# Designing a minibinder against a bacterial cupin domain protein

The target is a cupin domain protein from bacteria.

Target sequence: MKVIDHAKQPLDTWRDGVMTRMRVSATVGARQLCIFEQYCDPGLGAPVHLHAVEEVLEIIAGTAEITVHDATVTVGADQSVLIPAGARHSFRNVGRDILHVRATLAAPIFEASYADRNEIARRYVPDEA

Starting binder: MSSEEVRRAVEEILEEAYKLLEEGKKTYAALSFVSLLRNLLEKDDPEELEEIYENFEEKLKKVAEKLRKGEPADVGELIEEIEEFLRRR

Predicted complex (target, then binder):
């Protein structure tokens, strides 16, 4: 059993206007999943990408426009979107306030492929000796 | 091989790699390899996939075999090689 104190975890800037906090990942000993939060300024969010694994994107506060493949929906607080493994998706804050989302990936690290930007990202991979 | 045959061959490699993830073997190499294969299959131009497979088939299959055996695989280097190949074309 491991208790994680989220108050000590940093907010990271992956891109301008989007702050990310990794709550649970391999850096704290997770082996099967990670959970992170993002705080997005109006109009901002995540560009088109996919993950090797399934994702749940929960809206904690605010309003998001989420696109998965060719389907677009608007979602708000207390709603979640289940995104299949390998599905291209994006989202943006369509409200006037900060969009607060919580994401769960079925992998112990953040991993994403940004096909339109020809980039594969891996984050929160612990150092090993 | 035809474009359809190449696509199916890459899909079979992907299916094998996904089995590792479904078994909970979510190593950084396995996750990266699945992401690479998904990226290749999502490209709009089927000729691009054909060119990649033609030039990297042996390395893709070798990485898949190493992952299946639980052996170290340098997926990051393979990704860099493929990205460099595409920039030169």
């Amino acid at each position: 059993m491991k208790v994680i104190d989220h108050a000590k975890q940093p907010l990271d800037t992956w891109r301008d206007g989007v702050m990310t906090r990794m709550r649970v990942s391999a850096t704290v000993g997770a082996r099967q999943l990670c959970i992170f939060e993002q705080y997005c300024d109006p109009g901002l969010g995540a560009p088109v990408h996919l993950h090797a694994v399934e994702e749940v994107l929960e809206i904690i506060a605010g309003t998001a426009e989420i696109t998965v493949h060719d389907a677009t929906v608007t979602v708000g607080a207390d709603q979640s979107v289940l995104i299949p493994a390998g599905a291209r998706h994006s989202f943006r804050n369509v409200g006037r306030d900060i969009l607060h989302v919580r994401a769960t990936l079925a992998a112990p690290i953040f991993e994403a492929s940004y096909a339109d930007r020809n980039e594969i990202a891996r984050r929160y991979v612990p150092d090993e000796a | 091989m035809s474009s359809e045959e190449v696509r199916r061959a890459v899909e079979e490699i992907l299916e094998e790699a996904y089995k590792l993830l479904e078994e909970g073997k979510k190593t950084y190499a396995a996750l990266s390899f699945v992401s690479l294969l998904r990226n290749l299959l999502e490209k709009d131009d089927p000729e691009e996939l054909e060119e990649i497979y033609e030039n990297f088939e042996e390395k893709l299959k070798k990485v898949a075999e190493k992952l299946r055996k639980g052996e170290p695989a340098d997926v990051g280097e393979l990704i860099e090689e493929i990205e460099e190949f595409l920039r030169r074309r």

All structures and outcomes here are computed predictions, and none has been tested experimentally.

## Trial 1: K26Y and E42R

K26Y with E42R is predicted to be deleterious. The binder's Lys26, in a loop, hydrogen-bonds to target Gln32 and the backbones of Gln32 and Ala106, while Glu42 on helix 2 only grazes target Leu50, Gly86 and Arg88. The variant has no reliable pose, and either the lost lysine bonds or a positive charge near Arg88 could be responsible.

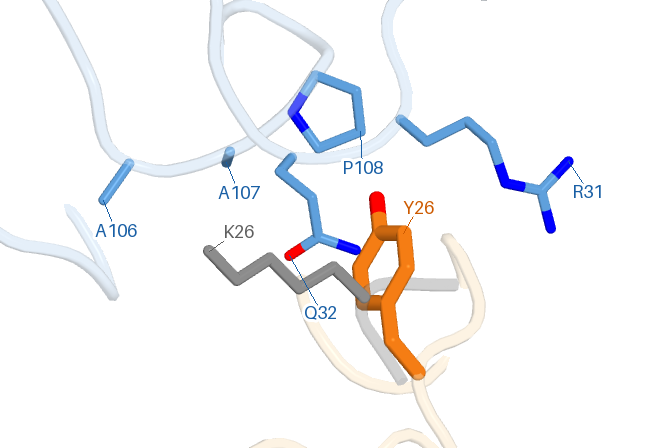
K26Y laid onto the earlier pose near Gln32 and Ala106, with the old side chain gray, the new one orange and target residues blue. Dashes in these pictures mark polar contacts in a single prediction; only those that persist from model to model count as bonds in the text.

## Trial 2: S35A and Y53F

This pair ranks worse than the baseline. Ser35 on binder helix 2 hydrogen-bonds to target Glu111, whereas Tyr53 on helix 3 makes no lasting target contact. Each mutation removes a hydroxyl; with no dependable pose to inspect, the serine is the likelier cause.

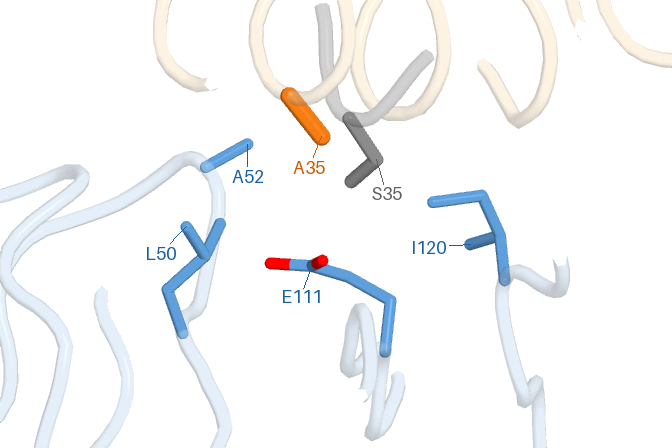
S35A near target Glu111 and Ile120.

## Trial 3: N39H and I79F

Together, N39H and I79F are predicted to diminish binding. The binder's Asn39 hydrogen-bonds to target Ser113, and its Ile79, on helix 4, rests against target Ile120. The bulkier rings may not fit, but the docking is too uncertain to tell.

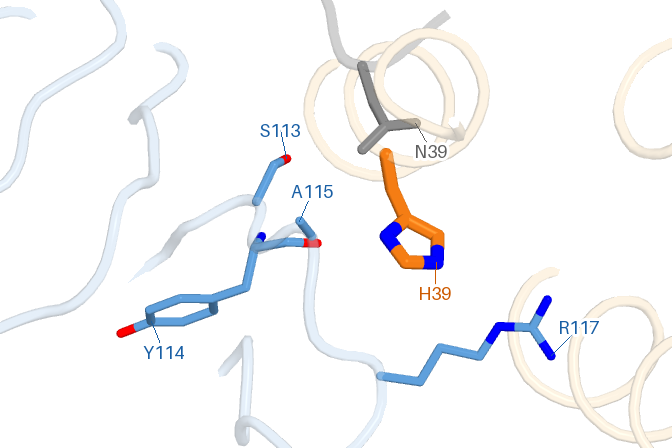
N39H beside target Ser113 and Tyr114.

## Trial 4: R38M

R38M ranks far better and becomes the baseline. Arg38 on binder helix 2 lies against target Leu50 and Gly86, hydrogen-bonding to the latter's backbone. Methionine gives up that bond but adds contact with Ala52 and Ala85, suggesting that this largely nonpolar patch prefers an uncharged chain. Nearby, the binder's Ser35 takes over from Asn39 in bonding to target Ser113.

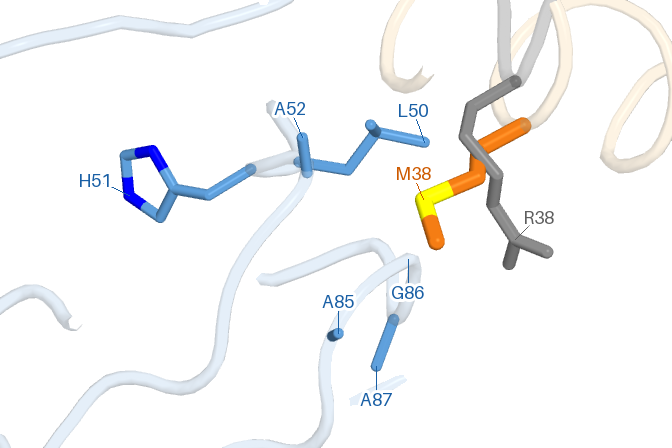
R38M among target Leu50, Ala52, Ala85 and Gly86.

## Trial 5: K26L

K26L is predicted to be deleterious. Leucine cannot make the lysine's hydrogen bonds to target Gln32 and Ala106, and it finds no stable contact instead. The binder's Gly24 also loses its backbone bond to Gln32, so Lys26 seems to anchor this loop.

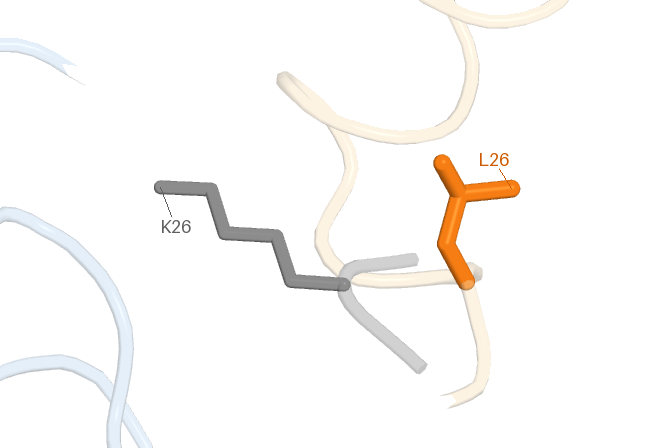
K26L with the old binder laid onto the new pose, where no target residue is close enough to be drawn.

## Trial 6: M38L

Leucine at binder position 38 ranks worse than methionine. It still touches target Leu50, Ala52 and Gly86 but misses Ala85, and the bond from binder Ser35 to target Ser113 disappears. Hydrophobicity alone appears insufficient, with reach and shape also mattering.

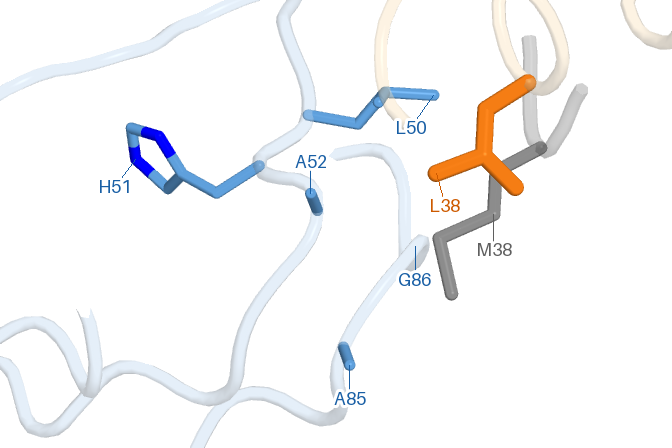
M38L facing target Leu50, Ala52 and Ala85.

## Trial 7: G24H and E80Q

Combining G24H with E80Q is predicted to diminish binding sharply. In the baseline, the binder's Gly24 backbone bonds to target Gln32, and Glu80 on helix 4 forms a salt bridge with target Arg117. No credible pose remains. Histidine may strain the loop, and glutamine removes the charge needed for the bridge.

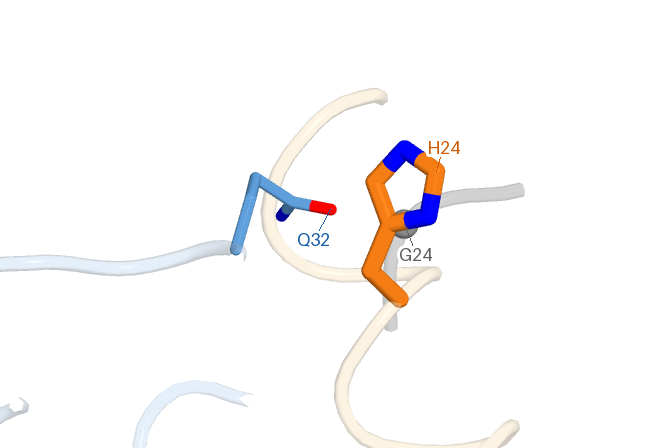
G24H laid onto the earlier pose beside target Gln32.

## Trial 8: M38K

M38K ranks far worse. Lysine is long and flexible like methionine, but would bring a charge to the patch around target Leu50 and Ala52. The binder no longer docks convincingly, plausibly because that charge is costly to bury.

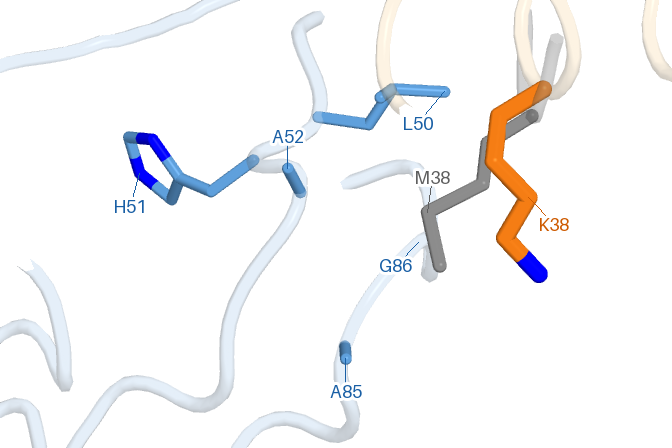
M38K near target Leu50, Ala52 and Gly86.

## Trial 9: V34I and S35A

These neighboring mutations are predicted to be strongly deleterious. The binder's Val34 sits against target Ala52, and Ser35 now hydrogen-bonds to target Glu111, Ser113 and Arg122. The pose becomes uncertain, as in the earlier pair containing S35A. That implicates the hydroxyl, although isoleucine could also crowd Ala52.

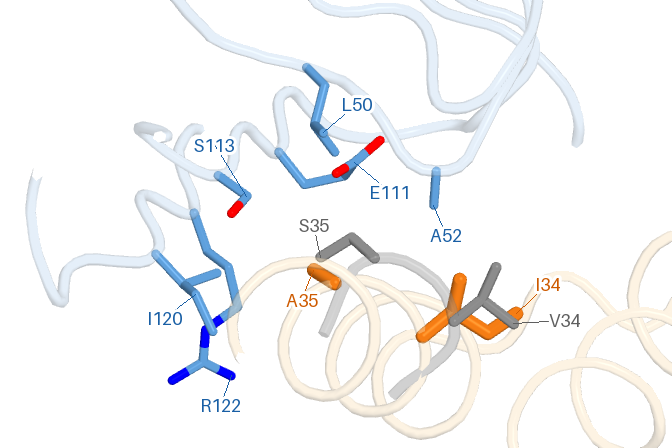
V34I and S35A near target Ala52, Glu111 and Ser113.

## Trial 10: L21I and G24Y

With L21I and G24Y, the design ranks far worse. Leu21 on binder helix 1 only brushes target Ala52 and Val53, while Gly24 supplies the backbone bond to target Gln32. Again a variant lacking this glycine has no trustworthy pose, hinting that the loop needs its flexibility or small size.

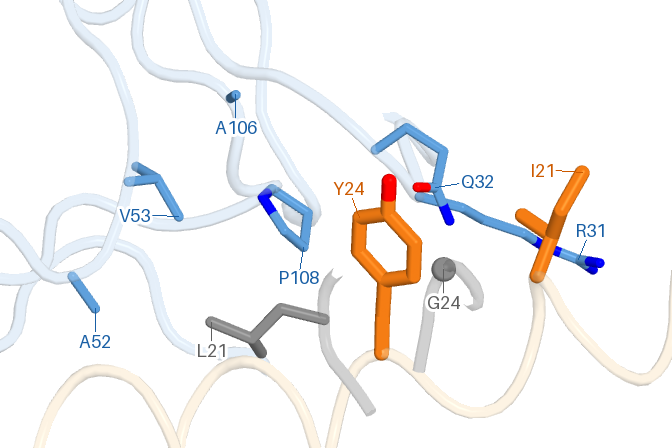
G24Y and L21I laid onto the earlier pose near target Gln32, Ala52 and Val53.

## Trial 11: L21Y and R87Q

A large drop in binding is predicted for L21Y with R87Q. The binder's Tyr21, like the leucine, only skims the target, now at Val53 and Ala106 to Pro108. Gln87 on helix 4 removes a like charge near target Arg117 but makes no lasting contact. Binder Gly24 and Lys26 both lose their hydrogen bonds to target Gln32, perhaps because the tyrosine displaces their loop.

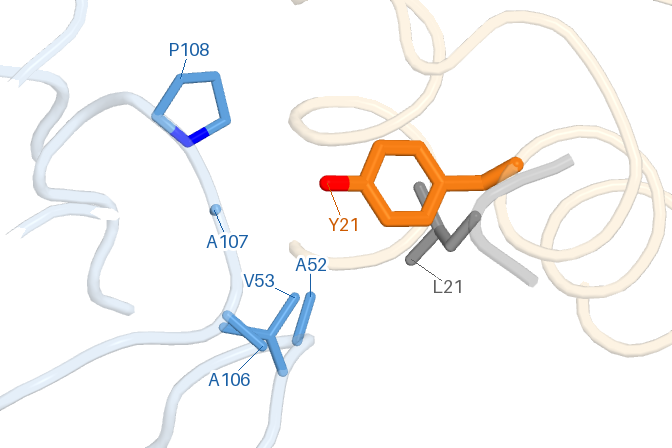
L21Y beside target Val53, Ala106 and Pro108.

## Trial 12: M38T

M38T ranks far below the baseline. Threonine keeps contact with target Leu50 and Gly86 but loses Ala52 and Ala85, and binder Ser35 again lets go of target Ser113. A short, partly polar side chain probably leaves this patch underfilled.

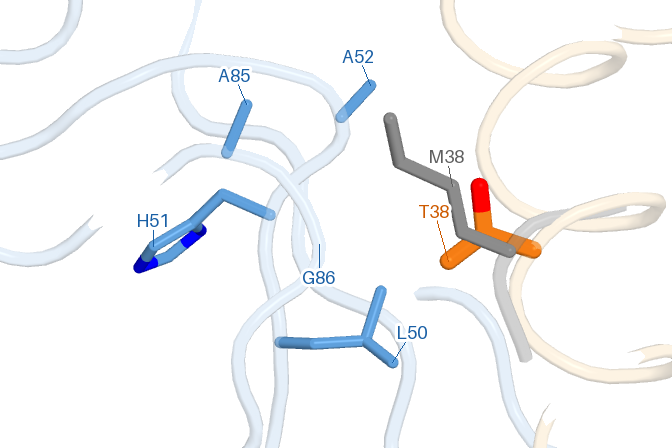
M38T facing target Leu50, Ala52 and Gly86.

## Trial 13: E42A and L60E

The prediction for E42A with L60E is strongly deleterious, with no reliable pose. Alanine removes the binder side chain lying against target Leu50 and Arg88. Leu60 on helix 3 has no steady contact with the target, but a charge there might disturb the binder's own fold.

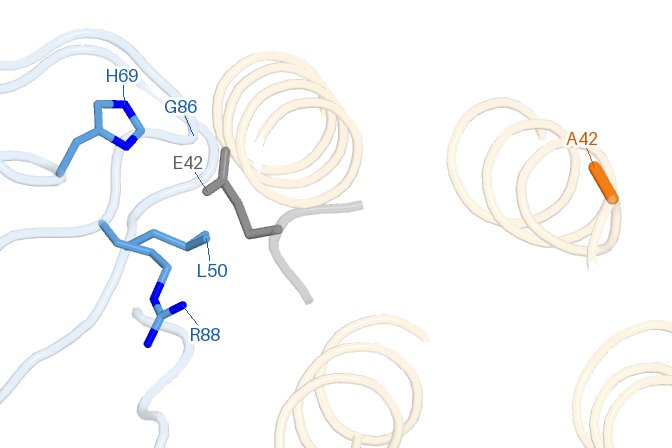
E42A laid onto the earlier pose near target Leu50 and Arg88.

## Trial 14: Y28H and K43A

Y28H with K43A is predicted to boost binding, and both carry forward into the baseline. Tyr28 on binder helix 2 leans on target Arg122; histidine instead packs against Ile109 and Arg123 and hydrogen-bonds to Arg123. The binder's Asn39 gains bonds to target Arg88 and the Tyr114 backbone, and its Glu48 pairs with target Arg117, though Ser32 loses its bond to Arg122. The smaller polar ring is a plausible cause, but loop position 43, which holds no target contact before or after, could contribute indirectly.

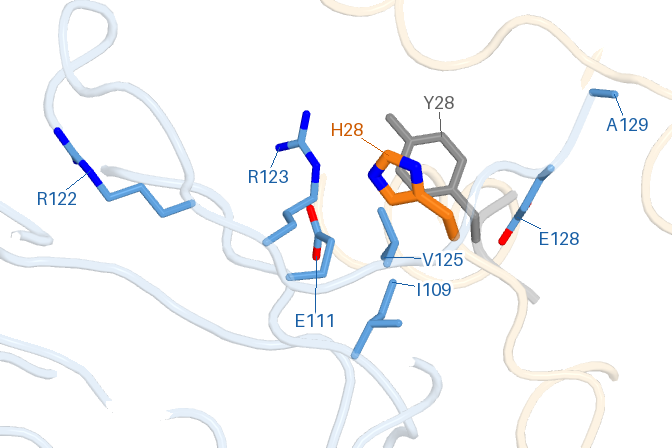
Y28H near target Ile109, Arg122 and Arg123.

## Trial 15: E83Q

E83Q ranks worse. Glu83 on binder helix 4 scarcely reaches target Arg117, whereas glutamine packs against it and bonds to its backbone. These added contacts do not explain the result; losing a negative charge near the arginine may outweigh them.

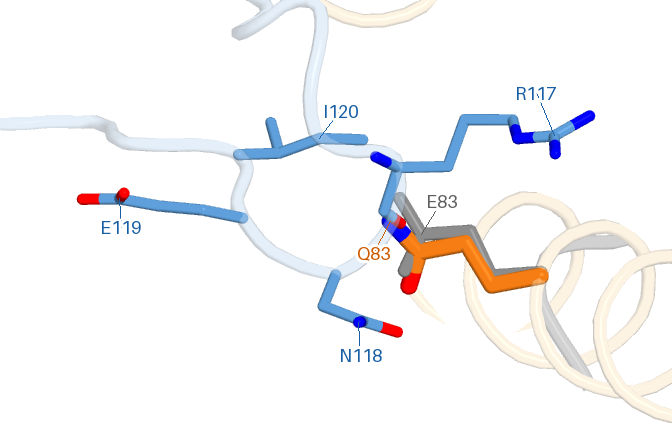
E83Q beside target Arg117 and Asn118.

## Trial 16: M38R

Restoring arginine at binder position 38 is predicted to diminish binding greatly. Methionine's packing against target Leu50, Ala52 and Gly86 gives way to an uncertain pose, supporting the inference that this patch disfavors positive charge.

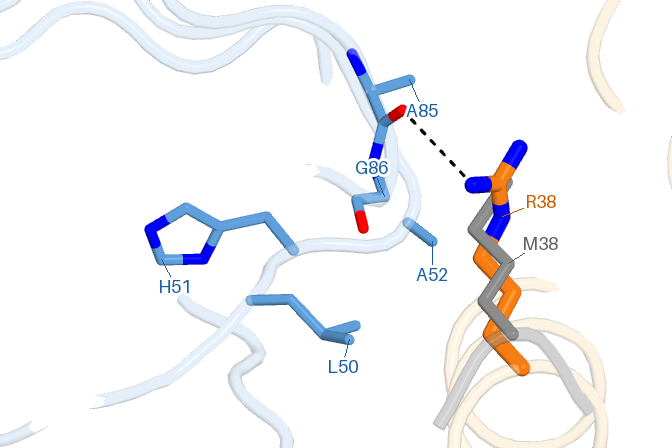
M38R near target Leu50, Ala52 and Gly86.

## Trial 17: L31K and E42T

L31K with E42T ranks far worse. On binder helix 2, Leu31 nestles against target Ala107, Ile109 and Glu111, and Glu42 lies against target Arg88. The variant cannot be placed with confidence. Burying lysine at a mostly nonpolar site could be costly, as could removing the acid beside Arg88.

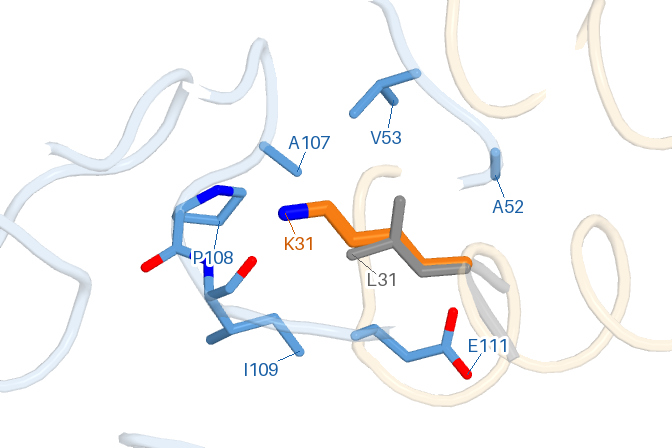
L31K laid onto the earlier pose near target Ala107, Ile109 and Glu111.

## Trial 18: K26R and S32N

This combination is predicted to be deleterious. The binder's Arg26 keeps the bond to the target's Ala106 backbone but loses those to Gln32. On helix 2, Asn32 trades serine's faint contact with target Glu111 for packing against Arg123. Positive charge alone probably cannot replace the fit of Lys26, though asparagine may share the cost.

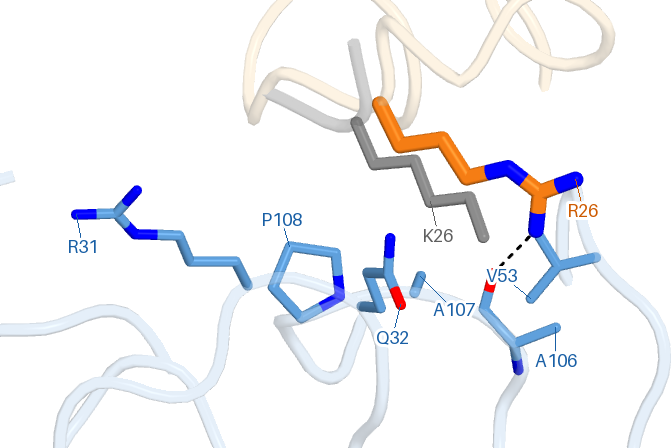
K26R near target Gln32, Ala106 and Pro108.

## Trial 19: L31F

L31F ranks far worse and leaves no convincing pose. Phenylalanine is hydrophobic like leucine, so its larger, rigid ring probably fits poorly against target Ala107, Ile109 and Glu111.

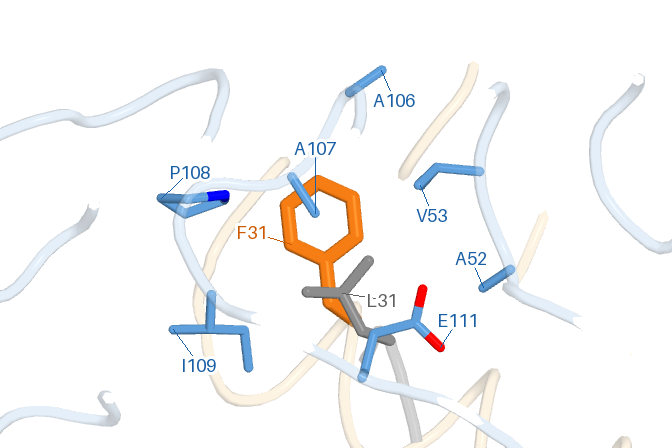
L31F among target Ala107, Ile109 and Glu111.

## The final design

The best design comes from trial 14 and carries Y28H, R38M and K43A. It ranks far better than the start, and its interface is predicted with confidence.

Final binder: MSSEEVRRAVEEILEEAYKLLEEGKKTHAALSFVSLLMNLLEADDPEELEEIYENFEEKLKKVAEKLRKGEPADVGELIEEIEEFLRRR

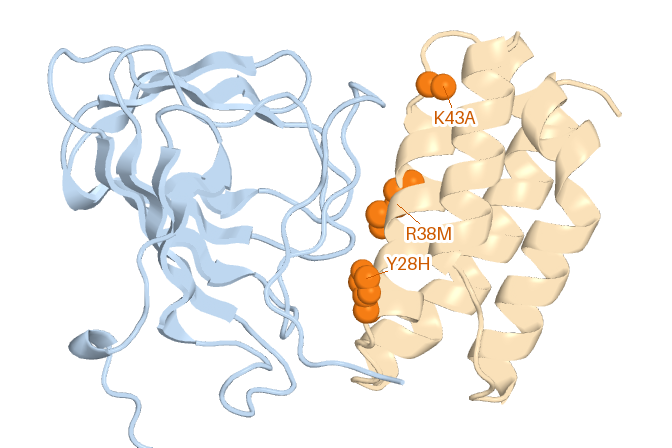
The final complex, with the target pale blue, the binder pale orange and side chains that differ from the start as orange spheres.

## What this target wants

The predictions favor a binder whose helix 2 lays well-fitted nonpolar side chains against the target's loops. Methionine at binder position 38 covers target Leu50, Ala52 and Gly86, with Val34 alongside; shorter or positively charged replacements for the methionine rank worse. Binder position 31 favors leucine over phenylalanine against target Ala107 and Ile109.

Polar contacts surround this packing. The binder's Lys26 and Gly24 backbone hold target Gln32, its Ser35 bonds to Glu111 and Ser113, its Asn39 to Arg88 and Tyr114, and its His28 to Arg123. Of these positions, only 26 is changed alone, so the evidence for the others is less direct.

The predictions also favor keeping binder acids near the target's arginines: Glu48 and Glu83 by Arg117 and, more tentatively, Glu80 there and Glu42 by Arg88. They argue against adding bulk in or beside the Gly24 loop, removing the Ser35 hydroxyl, or giving up the charge at position 83 for an extra hydrogen bond.